What does a two-helix binder need in order to hold a histidine-rich loop surface?

What chemical problem does this site pose? The target is a phosphoesterase from Facklamia, one of a broad family of enzymes that cut phosphate ester bonds. The surface to be covered mixes exposed greasy side chains with a crowd of histidines, a few charges of both signs and some polar loop residues. A binder must bury the greasy part while giving the polar and charged groups suitable partners.

The target's sequence is: MKVLILSDNHGHYELVHSLVDQFRPEVDYICHCGDSEFKAEDPIWQEVDAYVAGNMDFDPAYPSQSLLDTDQGRILVVHGHRHQVNHHKYHLIEDAQTLGARMVFHGHTHKLYARIEEGILLVNPGSLAQSRGPVAERTFALAEIDSKQAMIHFYRYDGQELPQLTCMLDFSEGVSDD

The binder is a small protein of 71 residues that lays two helices on the site, and its starting sequence is: RRNLELYRAVVELYFELRDEMMKELLKRAKKYPDPEEYIRIVRKFFREMDEEFERFIEEEFGEEFEELEEQ

The two are predicted to dock like this:
Amino acid sequence: MKVLILSDNHGHYELVHSLVDQFRPEVDYICHCGDSEFKAEDPIWQEVDAYVAGNMDFDPAYPSQSLLDTDQGRILVVHGHRHQVNHHKYHLIEDAQTLGARMVFHGHTHKLYARIEEGILLVNPGSLAQSRGPVAERTFALAEIDSKQAMIHFYRYDGQELPQLTCMLDFSEGVSDD
Amino acid sequence: RRNLELYRAVVELYFELRDEMMKELLKRAKKYPDPEEYIRIVRKFFREMDEEFERFIEEEFGEEFEELEEQ
């Protein structure tokens, strides 16, 4: 299963539309983790399988969380601003366990990562607008997920892969090699 | 612990009040001739408010974050 994961573009309409158009035929799902600053009625959301409001998205028609049922398990998409993801991952794990999610994709921090905690895949694709982490790149992620493992690729906003950031994660052990 | 209960209560209160403020500010946007500029200013206000809240919860509840991660 292939999933495109975007977040925190803070506008940059043409960039996001270009990435969605390019990847739509290449992936099974597209997830957007919030802070798009688009209108909830934007036509792009017809091309995105899960999207949420971030803390900068004020339209009440946006969902605060989104769930996708896939052959590889349930995906929970949240922005993370209500989960204090700048400080801990406890509330993400708590929500995933409550909702039966095997995977959580989120944003907010502008700090990319991928890891498995308590059998749950956590991915932040970074920001398409501005990094705040040690990786000084504007990024998105492509996840390849099966029943046993997840391979998370990170790309610079212009489509150049950053292969030094690729994470291979094993669900059976719940431990990241990063 | 009672400090974790206070942490959860403070966060819940913040977002309840934030949601009510957002609804009120959005209703008022319809009264202005340039709603895009109004929304830009509102985003700046909420960004600054959220940043201040993040600093506040770290200062008041930083030790509780360590307890949560140990669970």

On the target, F58 and M56 form the greasy patch, H81, H87, H88 and H91 are the histidines, E37, E94 and R82 carry charge, and N55, Q84 and N86 are polar. Everything said below about binding, structures and outcomes alike, is inferred by computation; none of it has been observed. Each variant is compared with the parent, meaning the best design so far, and its edits are carried forward only if it becomes the new parent.

In the parent, F15 on the first helix packs against the target's H81 and R82. On the second helix, E54 hydrogen-bonds to N86 and H87, F65 packs on H87 and H88, and L68 packs on H88 and Y90. So if I introduce F to W at position 15, E to K at 54, F to A at 65 and L to T at 68, does predicted binding go down?

Yes, it is predicted to drop by a large margin, and the parent stays. The model finds no placement it trusts, so the new contacts are unknown. Alanine and threonine offer less greasy surface than the residues they replace, which may contribute, but four edits came together and none can be singled out.

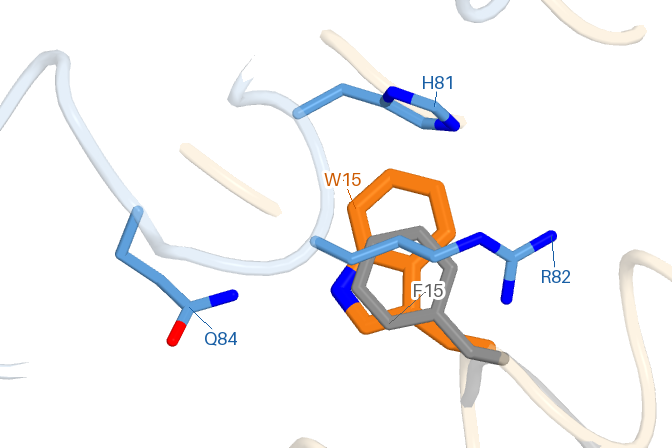
Close-up of F15W laid onto the earlier design's pose, with the old side chain in gray, the new one in orange and the target's H81, R82 and Q84 in blue. Here and below, any dashes link polar atoms that lie close in one sampled model; only those that persist from model to model count as bonds in the text.

The binder's R43, on the second helix, forms a salt bridge with the target's E37, hydrogen-bonds to the backbone of M56, and packs on E37, M56 and F58. E54 holds N86 and H87. I hope you don't mind my asking, but does R to Q at position 43 together with E to S at 54 reduce how well the binder is expected to hold onto the target?

Yes, the predicted hold is greatly reduced, and the parent is unchanged. Q43 keeps the bond to M56's backbone and its packing on M56 and F58, but loses E37. S54 bonds to H87 through both backbone and side chain, without N86, and Y7's bond to Q84 also disappears. A neutral glutamine cannot form a salt bridge, a likely part of the cost, though the two edits are not separated.

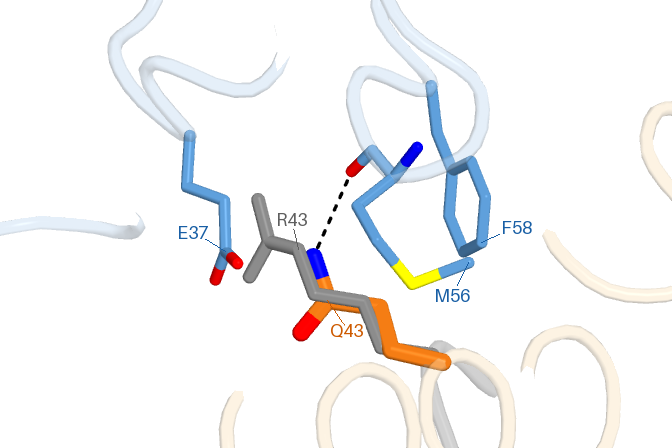
Close-up of R43Q with the target's E37, M56 and F58.

Also on the second helix, D50 hydrogen-bonds to the target's N55, and E69 packs on H88. Is the variant with D to I at position 50 and E to D at 69 going to bind the target worse, by prediction?

Yes, much worse, by prediction, so neither edit is kept. The modelled pose is too uncertain to read contacts from. Isoleucine's side chain cannot hydrogen-bond to N55, which may matter; the share owed to the shorter acid at position 69 is unknown.

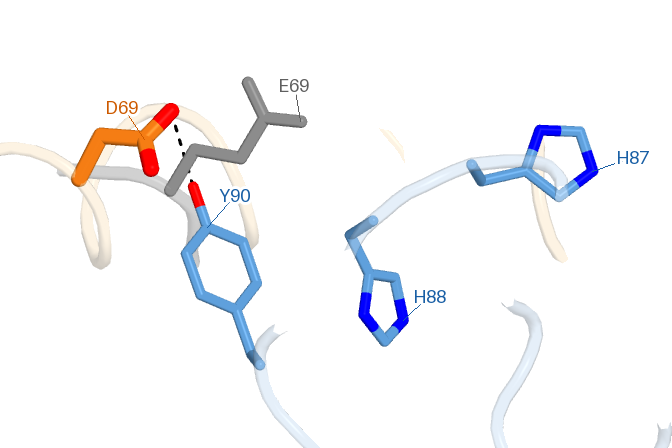
Close-up of E69D with the target's H87, H88 and Y90.

Now take four edits: F to Y at position 15, R to N at 43, E to R at 58 and E to Q at 69. In the parent, F15 lies on H81 and R82, R43 pairs with E37 and reaches M56 and F58, E58 packs on H87, and E69 packs on H88. Could you be kind and say whether after these edits the binder is predicted to attach to the target better than before?

No, it is predicted to attach far less well, and the parent stands. Again there is no reliable pose to interpret. Asparagine has no charge to offer E37, a plausible part of the loss, but the variant cannot say which edit matters most.

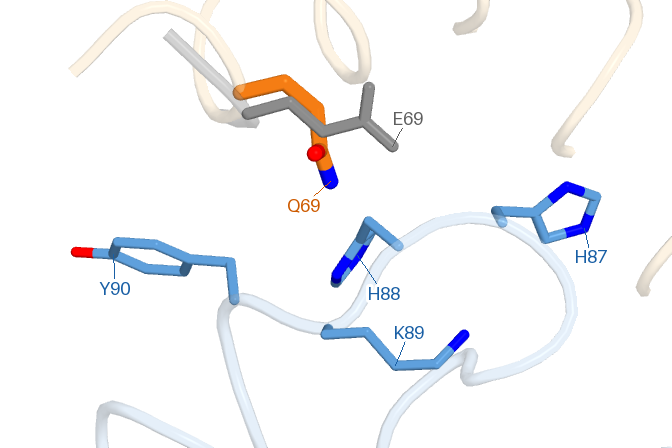
Close-up of E69Q laid onto the earlier design's pose, with the target's H87, H88, K89 and Y90.

Position 58, on the second helix, can also be tested alone. There the parent's E58 packs on the target's H87 without a hydrogen bond. Is the E to Q at position 58 variant predicted to be the better binder here?

Yes, it is predicted better, and Q58 enters the parent. The glutamine still packs on H87 and now hydrogen-bonds to it as well. That added polar contact is the likely reason, and since this is the only edit, the gain belongs to it.

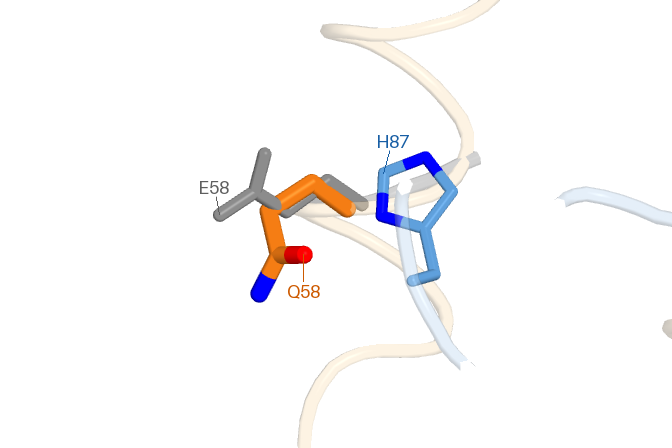
Close-up of E58Q with the target's H87.

On the first helix, R8 makes a salt bridge with the target's E94, while E54 on the second now hydrogen-bonds to H87. So if I introduce R to K at position 8 and E to L at 54, does predicted binding go down?

Yes, a large drop is predicted, and both edits are left behind. No dependable pose emerges. Lysine keeps the positive charge, whereas leucine gives up E54's charge and its hydrogen bonding, so the second edit is the easier one to suspect; the pair does not prove it.

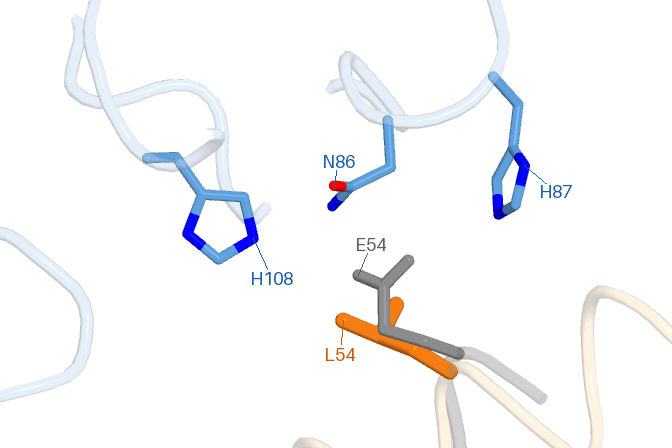
Close-up of E54L with the target's N86, H87 and H108.

M22 and L26, both on the first helix, pack on the target's F58. I hope you don't mind my asking, but does M to V at position 22 with L to M at 26 reduce how well the binder is predicted to hold onto the target?

No, the predicted hold becomes firmer, and both edits join the parent. V22 and M26 still pack on F58, as greasy side chains can. Elsewhere, E54 trades its side-chain bond to H87 for a backbone one and gains a hydrogen bond to H108. The contacts do not show clearly why the change helps, or which edit does more.

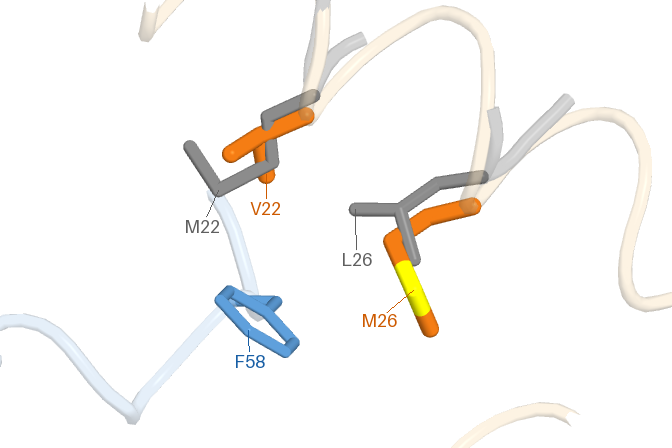
Close-up of L26M and M22V with the target's F58.

Would more aromatic surface help on the second helix? R43 holds E37, M56 and F58 there, and R47 packs on M56. Is the variant with R to F at both 43 and 47 going to bind the target worse, by prediction?

Yes, far worse, by prediction, and the arginines remain. F43 packs only on F58, and F47 makes slight contact with N55 and M56. L4 gains packing on Y90 and R8 gains contact with H91, but Y7 and V11 lose contacts with Q84, and R18 loses its bond to N55's backbone. Phenylalanine cannot pair with E37's charge, which probably hurts, though both edits act together.

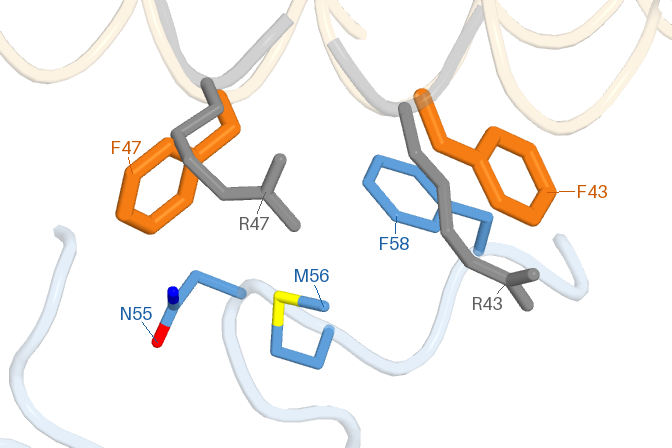
Close-up of R43F and R47F, the old binder laid onto the new pose, with the target's N55, M56 and F58.

F46 sits on the second helix and packs on the target's F58. Could you be kind and say whether after F to M at position 46 the binder is predicted to attach to the target better than before?

No, about as before, by prediction, so the parent keeps F46. M46 also packs on F58. One sizeable greasy side chain seems able to stand in for another here.

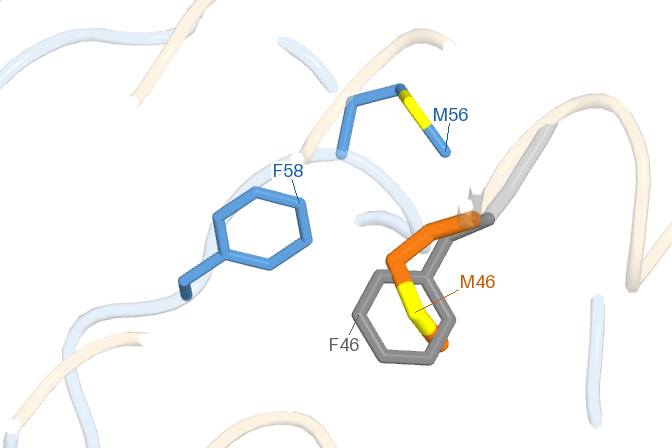
Close-up of F46M with the target's M56 and F58.

V22, on the first helix, now packs on F58. Is the V to K at position 22 variant predicted to be the better binder here?

No, it is predicted worse, and V22 stays. K22 still touches F58, but its positive charge lies close to the target's R82. Like charges repel, which probably explains the loss, and no other edit shares the blame.

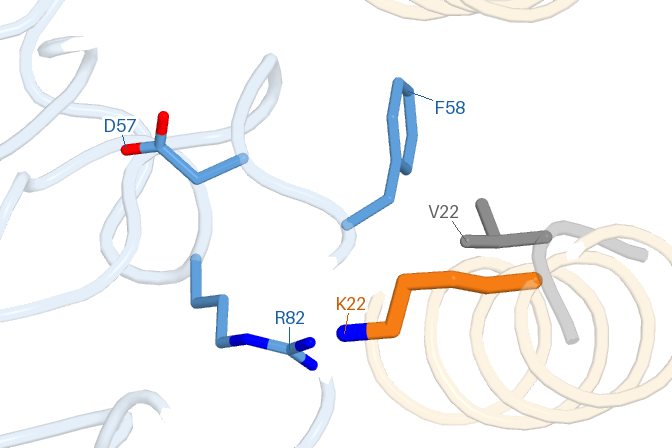
Close-up of V22K with the target's D57, F58 and R82.

Three positions on the first helix, M21, R28 and K30, have no steady contact with the target. E54, on the second, hydrogen-bonds to N86 and H108, packs on N86, and makes a backbone bond to H87. So if I introduce M to L at position 21, R to E at 28, K to E at 30 and E to D at 54, does predicted binding go down?

No, it is predicted to go up, and all four edits enter the parent. The contacts do not explain it: D54 keeps only the bond to N86, Y7 loses hydrogen bonds to Q84 and H91, Q58 no longer packs on H87, and the other three edited positions still touch nothing steadily. The credit cannot be divided.

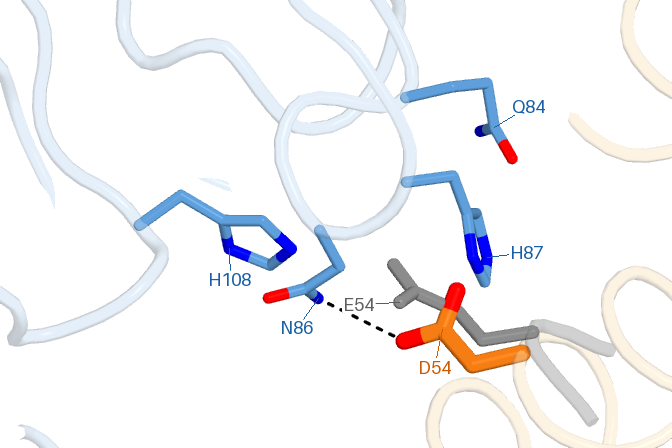
Close-up of E54D with the target's Q84, N86, H87 and H108.

A29 on the first helix and I39 on the second make no steady contact with the target. I hope you don't mind my asking, but does A to R at position 29 with I to L at 39 reduce how well the binder is predicted to hold onto the target?

No, the predicted hold is essentially unaffected, and the parent is kept. L39 now packs on F58, R29 remains without a contact, and R18 loses its packing on N55. The small gain and small loss may offset each other.

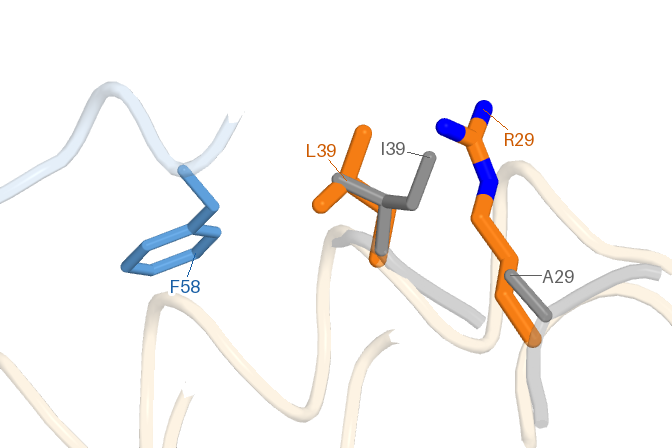
Close-up of I39L and A29R with the target's F58.

The parent's R8 pairs with E94, M26 packs on F58, D54 bonds to N86, and Q71, at the chain's end, lightly touches Y90 and E118. Is the variant with R to L at position 8, M to W at 26, D to S at 54 and Q to H at 71 going to bind the target worse, by prediction?

Yes, worse, by prediction, and none of the four is adopted. W26 spreads over F58, D59 and P60, and S54 bonds to H87 through backbone and side chain. Y7 regains a bond to H91 and Q58 its packing on H87. Yet L8 only grazes H91, H71 only grazes E118, and R18 and I57 lose packing on N55 and H87. An uncharged leucine cannot pair with E94, a likely but unisolated cost.

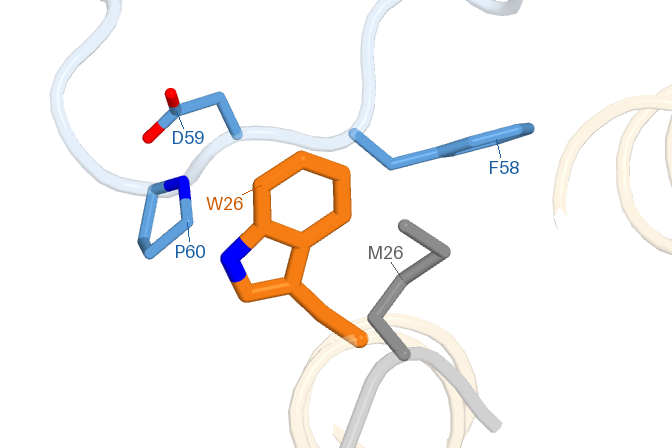
Close-up of M26W with the target's F58, D59 and P60.

What of position 29 alone, where the parent's alanine touches nothing steadily? Could you be kind and say whether after A to R at position 29 the binder is predicted to attach to the target better than before?

No, about as before, by prediction, and A29 stays. R29 finds no steady partner on the target either, which fits the lack of effect.

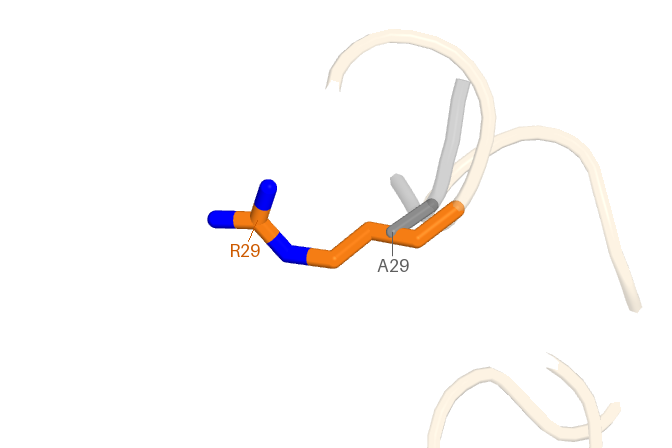
Close-up of A29R, where no target residue is close enough to be drawn.

The parent has changed since position 46 was first tested, though F46 still packs on F58. Is the F to M at position 46 variant predicted to be the better binder here?

No, it is predicted comparable, and F46 is retained. M46 packs on F58 once more, so the exchange again looks neutral.

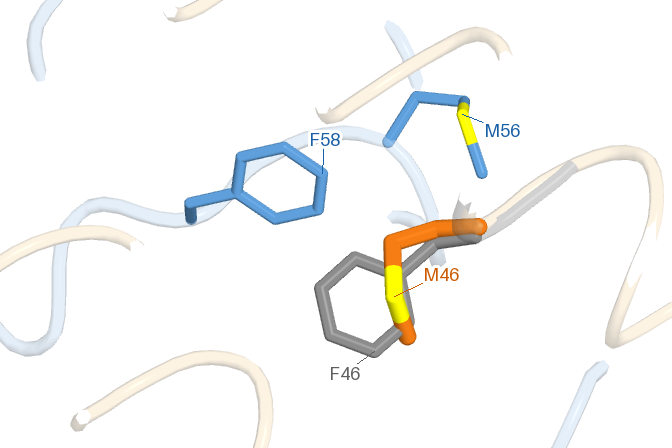
Close-up of F46M in the later parent, with the target's M56 and F58.

Finally, consider trimming greasy side chains. F15 packs on H81 and R82, F46 on F58, and F65 on H87 and H88, while I39 has no steady contact. So if I introduce F to V at position 15, I to A at 39, F to L at 46 and F to L at 65, does predicted binding go down?

Yes, it is predicted to drop, and the parent stands. V15 keeps R82 but not H81, L65 keeps H87 but not H88, L46 still packs on F58, and A39 scarcely reaches it. D54 gains a bond to H87 and Q71 packs on Y90, but Y7 and R18 lose packing, and D50 loses its bond to N55. Smaller side chains probably cover less of the surface, though the edits are not separated.

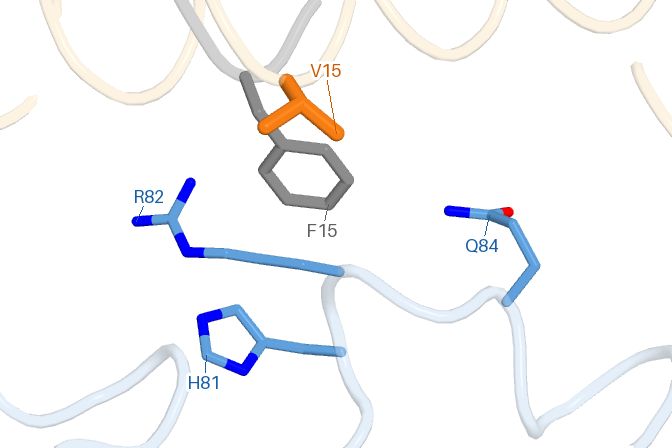
Close-up of F15V with the target's H81, R82 and Q84.

Which design is best overall, then? It is the parent that carries M21L, M22V, L26M, R28E, K30E, E54D and E58Q, and it is predicted to bind far better than the start. Its sequence is: RRNLELYRAVVELYFELRDELVKELMKEAEKYPDPEEYIRIVRKFFREMDEEFDRFIQEEFGEEFEELEEQ

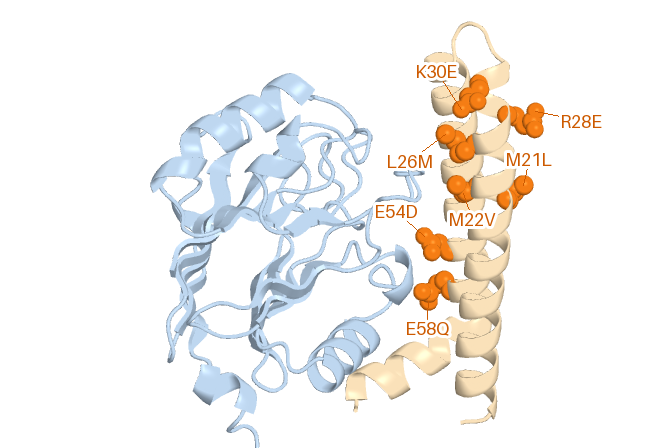
The whole final complex, target pale blue and binder pale orange, with the side chains that differ from the start as orange spheres.

What does this target want from a binder? Around F58, the predictions favor greasy side chains at 22, 26 and 46. Valine at 22 is preferred to lysine, which would sit near R82, and at 46 phenylalanine and methionine look interchangeable. Around the histidines, they favor keeping the aromatic F15 and F65 and the greasy L68, though replacements there were tried only in groups.

Which charges and polar groups matter? The predictions favor arginine at 43, facing E37 and M56; every variant that replaces it falls far behind, always with other edits alongside. R8 facing E94 and D50 facing N55 look worth keeping on similar, unisolated evidence. An acid suits position 54, near N86: lysine, serine and leucine appear only in losing sets, and aspartate in a winning one. At 58, glutamine is the clearest lesson, since alone it improves on glutamate beside H87.

What is best avoided? The predictions speak against positive charge near R82 and against giving up the charged partners of E37 and E94. They also offer no reward for arginine at 29, where it reaches nothing.